Scientist: The target is a Fur family transcriptional regulator from Dyadobacter sp. 50-39, or possibly one domain of it, and the design is a 65-residue minibinder.

Target: MIQMIPTEISRTPVNAAQSVLVGKLRAYCHANNLRRHPKREMIVETLQSLAQGATADHLWELIYQRGPKISFAGLYYSLNWLIAAGFVEKQGQGKQMTVYRARL

Starting binder: SRAKFEALWQELLKEMKKDMKNDGAADDAGGKSAGPVKLDLKAIKKDFFKELERRFGGADDDDDD

Structure prediction before any mutation:
Amino acid sequence: MIQMIPTEISRTPVNAAQSVLVGKLRAYCHANNLRRHPKREMIVETLQSLAQGATADHLWELIYQRGPKISFAGLYYSLNWLIAAGFVEKQGQGKQMTVYRARL
Amino acid sequence: SRAKFEALWQELLKEMKKDMKNDGAADDAGGKSAGPVKLDLKAIKKDFFKELERRFGGADDDDDD
């Protein structure tokens, strides 16, 4: 139960208020000389906050509300990139709606 | 409509191609030359079209013109 540190919030180190997966994704990109992927960071942060995960459609709505305009195709590509990189898993394919979940 | 699904797939491929160019252009330390992940495009396309069917098929899209 960690609360935000009220003092120097702009310089705070990685803490419970920041997604573990966002930190891992940033480290992954840094280690591989990739640019930051702000939309992918938002995706993993959003999924990590959802204990049950989300369908692609639900996640798209959530991301769309937060700011960046991402197409459904772009979101879907990002999800599959994140799955291949090991940050996201999918469940319940077939007749059931596919649910995407953060992979801690 | 199938034409809409194919157009969305082409949009996805464009995102992938842009991403691959950025990853290659960012390689200045001799680390990675192509994107670090492998994508199974056949499987992704099949799953993508299933998602599109769920998203647009439930709206009864017999008016595909």

Where is the site?

Colleague: It centres on the target helix bearing Phe72, Tyr76 and Tyr77, flanked by loops around Leu34 and Met97. The binder covers it with two helices and their connecting loop. Every structure here is computed, and every verdict on binding is a prediction from a modelled interface, not a measurement.

Scientist: Tighter or looser binding after the binder substitutions Asp19→Asn, Asp28→Glu and Leu39→Ile?

Colleague: Looser, by prediction, so the starting design stays. Neutral Asn19 gives up aspartate's salt bridge to target Arg40 and hydrogen bond to target Tyr77. That probably outweighs Ile39's added packing on target Trp81. Binder position 28 has no lasting contact either way.

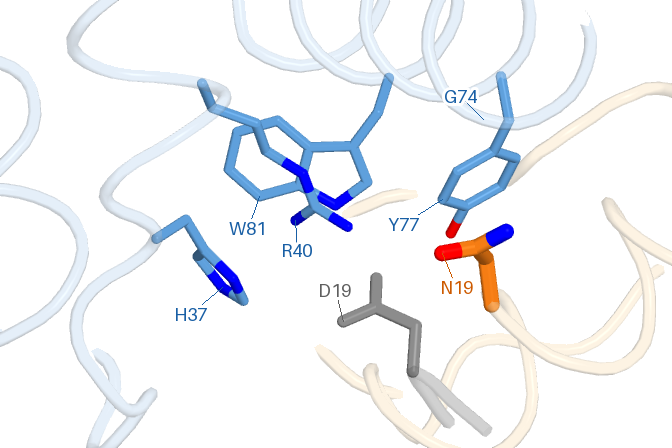
Asp19→Asn near target Arg40 and Tyr77, with the old side chain gray, the new one orange and target residues blue. The close-ups each come from a single predicted structure, whose polar contacts are dashed; the text follows the consensus of the predictions, so the two can differ.

Scientist: Do Met16→Gln, Ala29→Ile and Pro36→Val weaken or strengthen binding?

Colleague: Neither; predicted binding is about steady, and they aren't kept. Gln16 rests on target Tyr77 as methionine does, and binder position 29 stays off the target. Val36 loses proline's packing on target Tyr28, Asn32 and Leu34, which suggests that packing is dispensable.

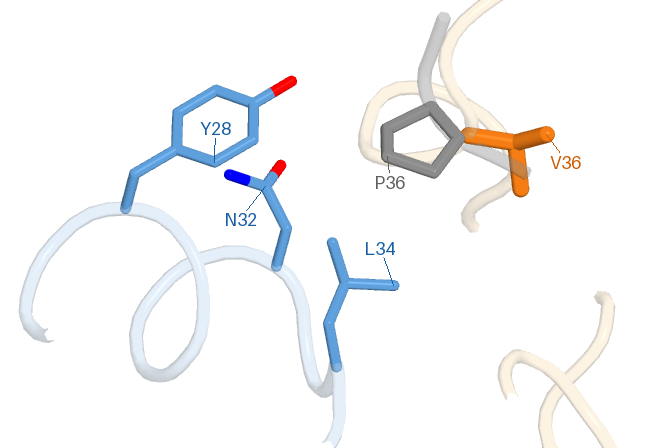
Pro36→Val beside target Tyr28, Asn32 and Leu34.

Scientist: Do Asn22→Leu, Asp27→Ala and Arg54→Phe reduce the binder's affinity?

Colleague: No, they raise predicted affinity, and this candidate becomes the best design so far. Phe54 trades arginine's hydrogen bonds to the target backbone for packing along Gln96 and Met97. Leu22 lies against target Arg35, whose long stem suits a nonpolar neighbour, and binder Asp19 and Asp23 gain salt bridges to that arginine. Ala27 only grazes target Asn33. No single substitution can take the credit.

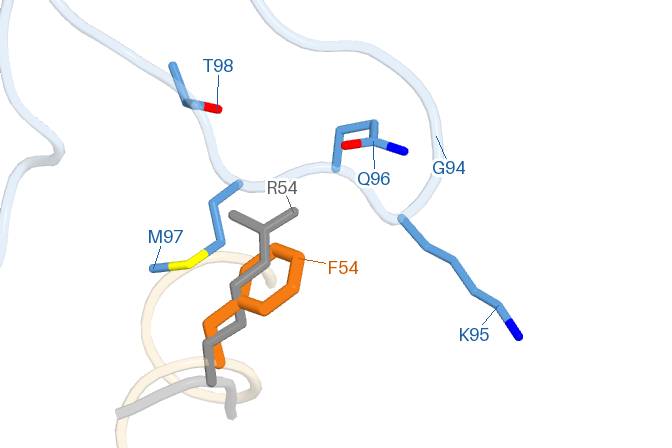
Arg54→Phe beside target Gly94, Gln96 and Met97.

Scientist: Tighter or looser with Glu15→Asp, Ala26→Leu and Lys50→Ser?

Colleague: Looser in the prediction than the best design so far, which stands. The shorter Asp15 only brushes target Gly74, where glutamate packs, and Ser50 loses lysine's hydrogen bond to the target's Gly94 backbone. Leu26 adds little. Lost reach may be the problem.

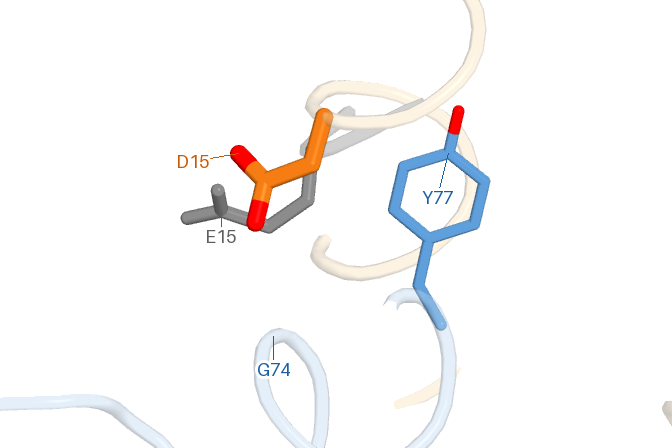
Glu15→Asp near target Gly74 and Tyr77.

Scientist: Does Glu15→Asp with Leu22→Phe and Ala26→Val weaken or strengthen binding?

Colleague: It weakens predicted binding greatly. Asp15 again loses the packing on target Gly74, Phe22 loses leucine's hold on target Arg35, and Val26 finds no steady partner. A bigger nonpolar side chain need not fit better.

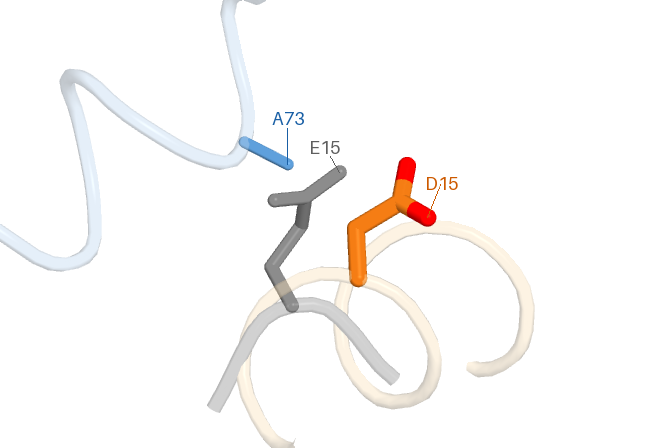
Glu15→Asp near target Ala73, with the old binder laid onto the new pose.

Scientist: Do Met16→Leu, Leu39→Phe and Glu51→Thr reduce affinity?

Colleague: Yes, predicted affinity falls sharply, and no reliable bound arrangement emerges. The original Met16 and Leu39 both lean on target Tyr77, while Glu51 packs on target Tyr76 and hydrogen-bonds to Thr98. Disturbing both tyrosines' partners may be too much, but the cause is uncertain.

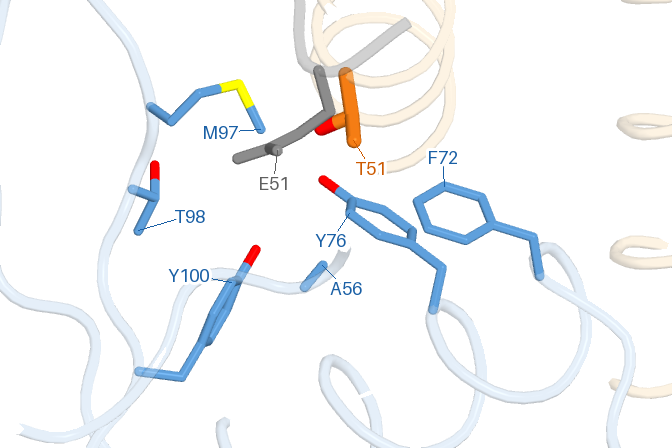
Glu51→Thr near target Tyr76 and Thr98.

Scientist: Tighter or looser after Lys14→Arg, Pro36→Val and Gly58→Asn?

Colleague: Tighter, as modelled, making this the best design so far. None of the new side chains holds the target, and proline's packing disappears. Elsewhere, binder Asp23 and Ser33 gain hydrogen bonds involving backbone at target Arg35 and Asn33, respectively, and binder Ala26 packs on Arg35. The binder's loop may settle differently, though the earlier candidate with Val36 shows no gain.

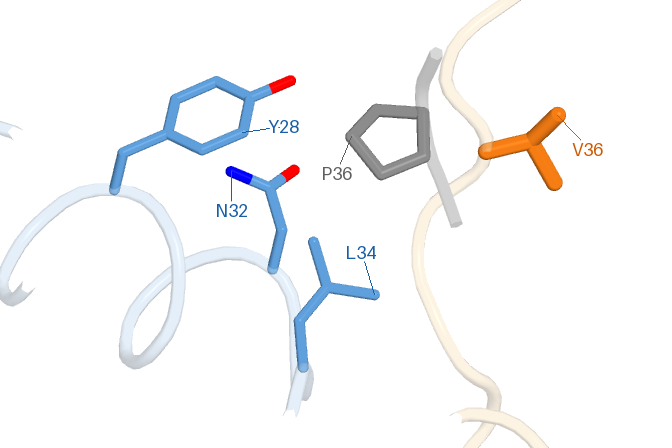
Pro36→Val near target Tyr28, Asn32 and Leu34.

Scientist: Do Leu8→Met, Ala26→Arg and Lys32→Glu weaken or strengthen binding?

Colleague: They weaken it, in the prediction. Met8 reaches target Phe72, but Arg26 loses alanine's packing on target Arg35, perhaps through bulk or like-charge repulsion. Glu32 lets go of target Asn33, and the binder loop's backbone hydrogen bonds vanish.

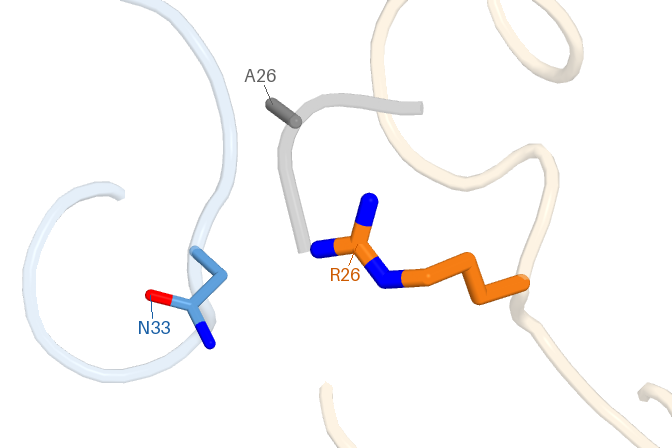
Ala26→Arg near target Asn33, with the old binder laid onto the new pose.

Scientist: Do Lys32→Tyr, Leu39→Phe and Asp47→Glu reduce affinity?

Colleague: Yes, the predicted drop is large. Phe39 extends its packing from target Tyr77 to Asn80 and Trp81, but Tyr32 leaves target Asn33 and the loop's hydrogen bonds go. Glu47 keeps aspartate's charge yet loses the salt bridge to target Lys90, so length seems to matter too.

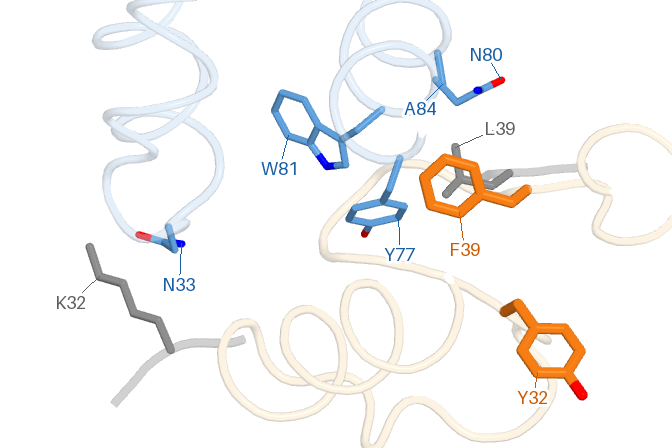
Leu39→Phe and Lys32→Tyr with target Asn33, Tyr77, Asn80 and Trp81.

Scientist: Tighter or looser with Met16→Gly, Ala27→Val and Glu51→Gln?

Colleague: Much looser, the prediction says. Gln51 preserves glutamate's contacts, and Val27 loses only a glancing one. I suspect Gly16, which largely gives up the packing on target Tyr77 and tends to destabilize helices. Nearby, binder Asp19 loses its bonds to target Tyr77 and Arg35.

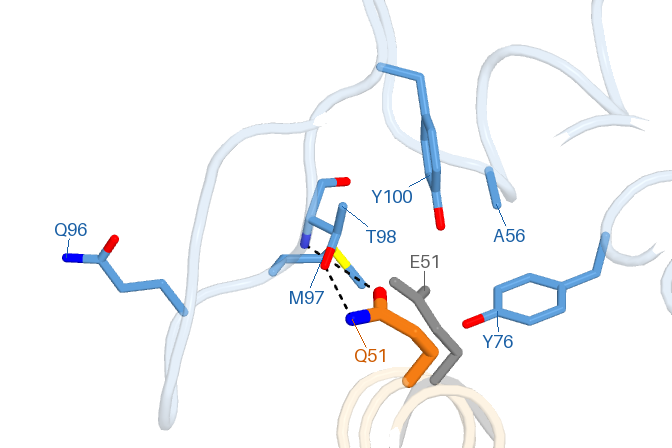
Glu51→Gln beside target Tyr76 and Thr98.

Scientist: Do Leu22→Glu, Lys32→Ala and Phe54→Arg weaken or strengthen binding?

Colleague: They weaken modelled binding. Glu22 adds a salt bridge to target Arg35, and Arg54 regains its hydrogen bonds to the target backbone. However, phenylalanine's packing on target Gln96 goes, Ala32 loses target Asn33, and binder Asp23 and Ala26 lose contacts with Arg35. The new polar bonds apparently don't compensate.

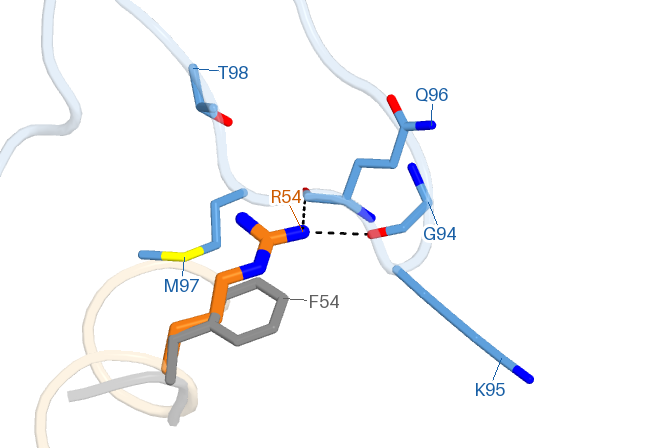
Phe54→Arg beside target Gly94, Gln96 and Met97.

Scientist: Do Met16→His, Lys38→Ile and Asp47→Pro reduce affinity?

Colleague: Yes, steeply by prediction, with no dependable placement for the binder. Proline can't replace Asp47's salt bridge to target Lys90 and may distort the second helix. His16 alters a partner of target Tyr77, whereas the original Lys38 only skims target Ala84.

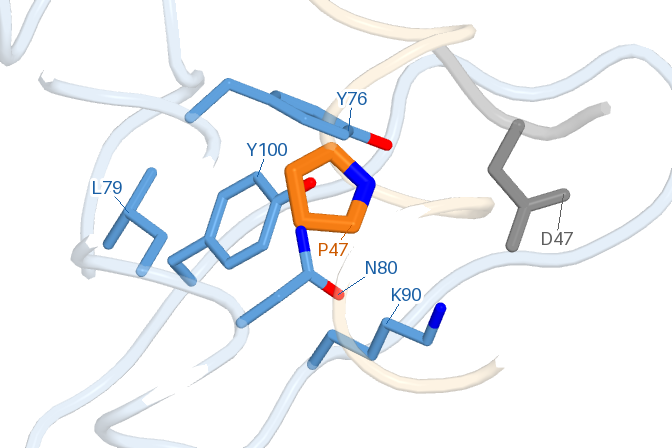
Asp47→Pro near target Tyr76 and Lys90, with the variant laid onto the earlier design's pose.

Scientist: Tighter or looser after Leu12→Val, Glu15→Phe and Asp23→Trp?

Colleague: Far looser, as computed. Phe15 and Trp23 add packing on target Tyr77 and Trp81, respectively, but Val12 loses Tyr77. Trp23 also forfeits aspartate's salt bridge and hydrogen bond to target Arg35, and binder Asp19 and Leu22 lose that arginine too, plausibly the larger cost.

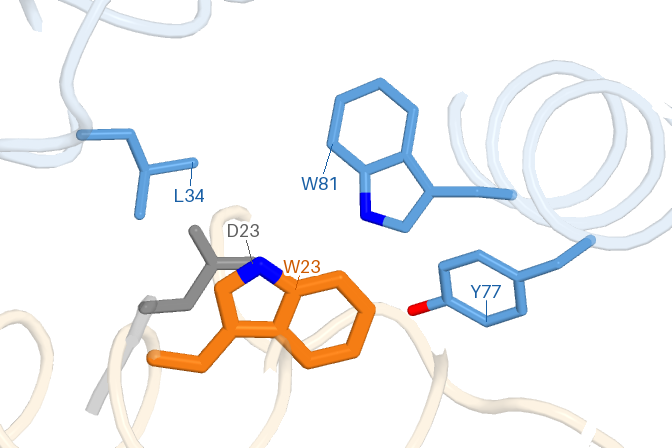
Asp23→Trp near target Leu34, Tyr77 and Trp81, with the old binder laid onto the new pose.

Scientist: Do Asp23→Val, Lys50→Arg and Leu52→Ile weaken or strengthen binding?

Colleague: They weaken it substantially in the prediction. Arg50 adds a hydrogen bond to the target's Gln96 backbone, and Ile52 still packs on target Phe72. The likely liability is uncharged Val23, which can't pair with target Arg35; binder Asp19's bridge to it disappears as well.

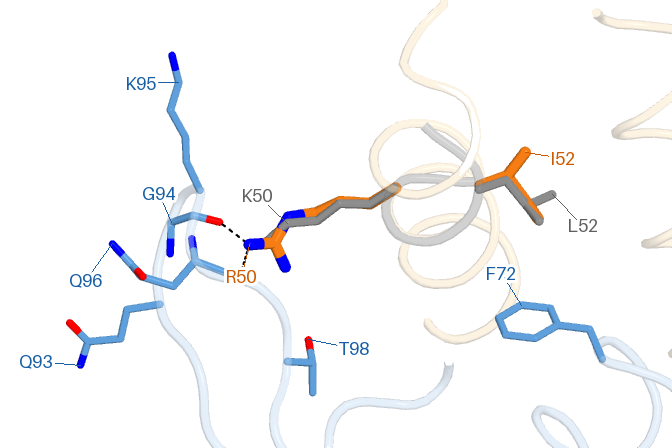
Lys50→Arg and Leu52→Ile near target Phe72, Gly94 and Gln96.

Scientist: Do Leu12→Arg, Phe48→Leu and Phe54→Gln reduce affinity?

Colleague: Yes, predicted affinity plunges, and the bound arrangement is uncertain. The original Leu12 covers target Tyr76 and Tyr77, Phe48 covers target Phe72, Ala73 and Tyr76, and Phe54 covers target Met97. Charged, smaller or polar replacements probably undermine this hydrophobic packing.

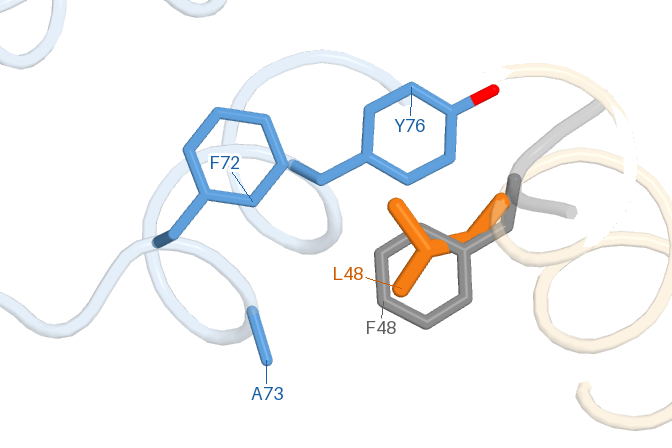
Phe48→Leu near target Phe72, Ala73 and Tyr76.

Scientist: Tighter or looser with Leu22→Glu, Gly35→Pro and Ile44→Leu?

Colleague: Predicted to be looser. Leu44 keeps the packing on target Tyr76 and Asn80, and Glu22 again bridges to target Arg35. Pro35, which has no amide hydrogen and stiffens the loop, loses glycine's backbone hydrogen bond with target Asn32. That may explain why the neighbouring binder residues release target Asn33.

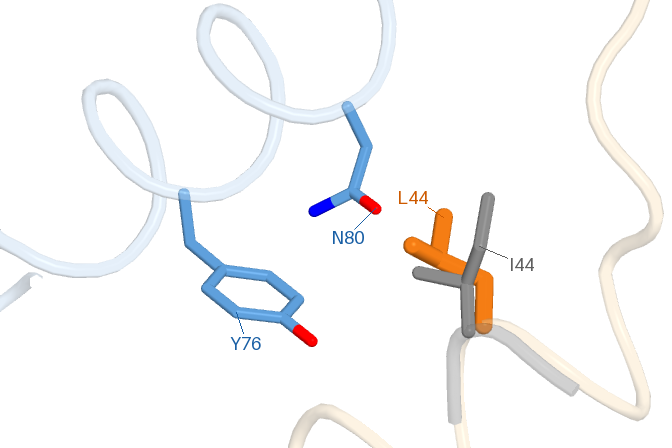
Ile44→Leu beside target Tyr76 and Asn80.

Scientist: Do Asp23→Ala, Glu51→Leu and Arg55→Gln weaken or strengthen binding?

Colleague: They weaken predicted binding severely. Ala23 loses the bonds to target Arg35, and Gln55 loses the salt bridge to target Asp57 and packing on Trp60 and Phe72. Leu51 reaches Phe72 but gives up the hydrogen bond to target Thr98. Removing charge pairs at both ends of the site likely hurts most.

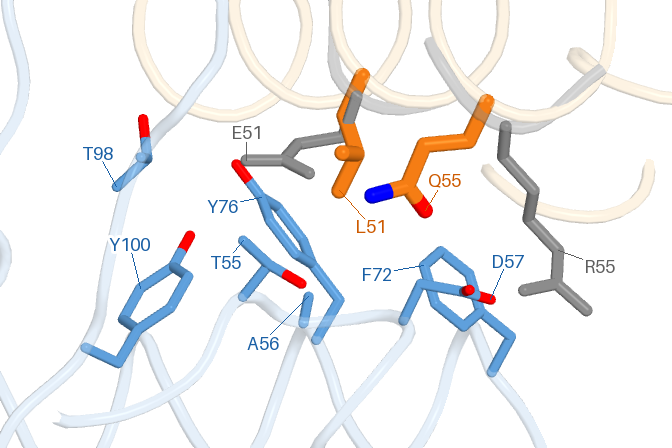
Glu51→Leu and Arg55→Gln near target Asp57, Phe72, Tyr76 and Thr98.

Scientist: Which design comes out best overall?

Colleague: The one carrying Asn22→Leu, Asp27→Ala and Arg54→Phe, plus Lys14→Arg, Pro36→Val and Gly58→Asn. Its predicted binding is far better than the start's, and its interface is confidently modelled.

Final binder: SRAKFEALWQELLREMKKDMKLDGAAADAGGKSAGVVKLDLKAIKKDFFKELEFRFGNADDDDDD

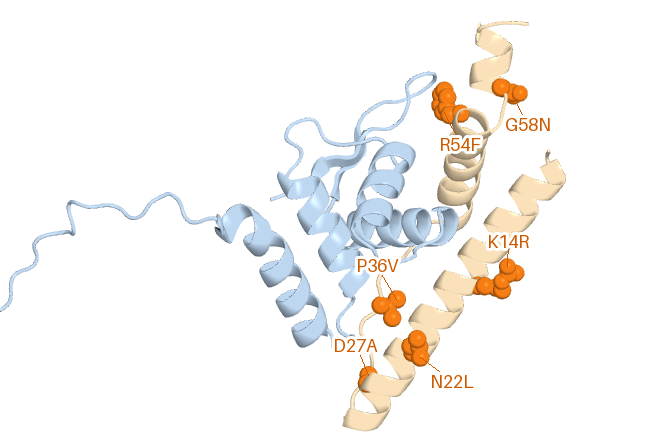
The final complex, with the target pale blue, the binder pale orange and side chains that differ from the start as orange spheres.

Scientist: What does this target want from a binder?

Colleague: The predictions favor hydrophobic cover for target Phe72, Tyr76 and Tyr77, from binder Leu12, Met16, Leu39, Ile44, Phe48 and Leu52. Around that centre they favor matched charges: binder Asp19 and Asp23 for target Arg35, Asp19 also for Arg40, Asp47 for Lys90, and Arg55 for Asp57. Binder Leu22 and a small Ala26 suit target Arg35, Phe54 suits target Met97, and Lys32, Ser33 and Gly35 hold the target's Asn32 and Asn33.

Since the substitutions come in groups, these individual preferences are inferences. The predictions argue against neutralizing those charges, shortening binder Glu15, putting proline at binder position 35 or 47, or adding bulk at the expense of the contacts around target Arg35.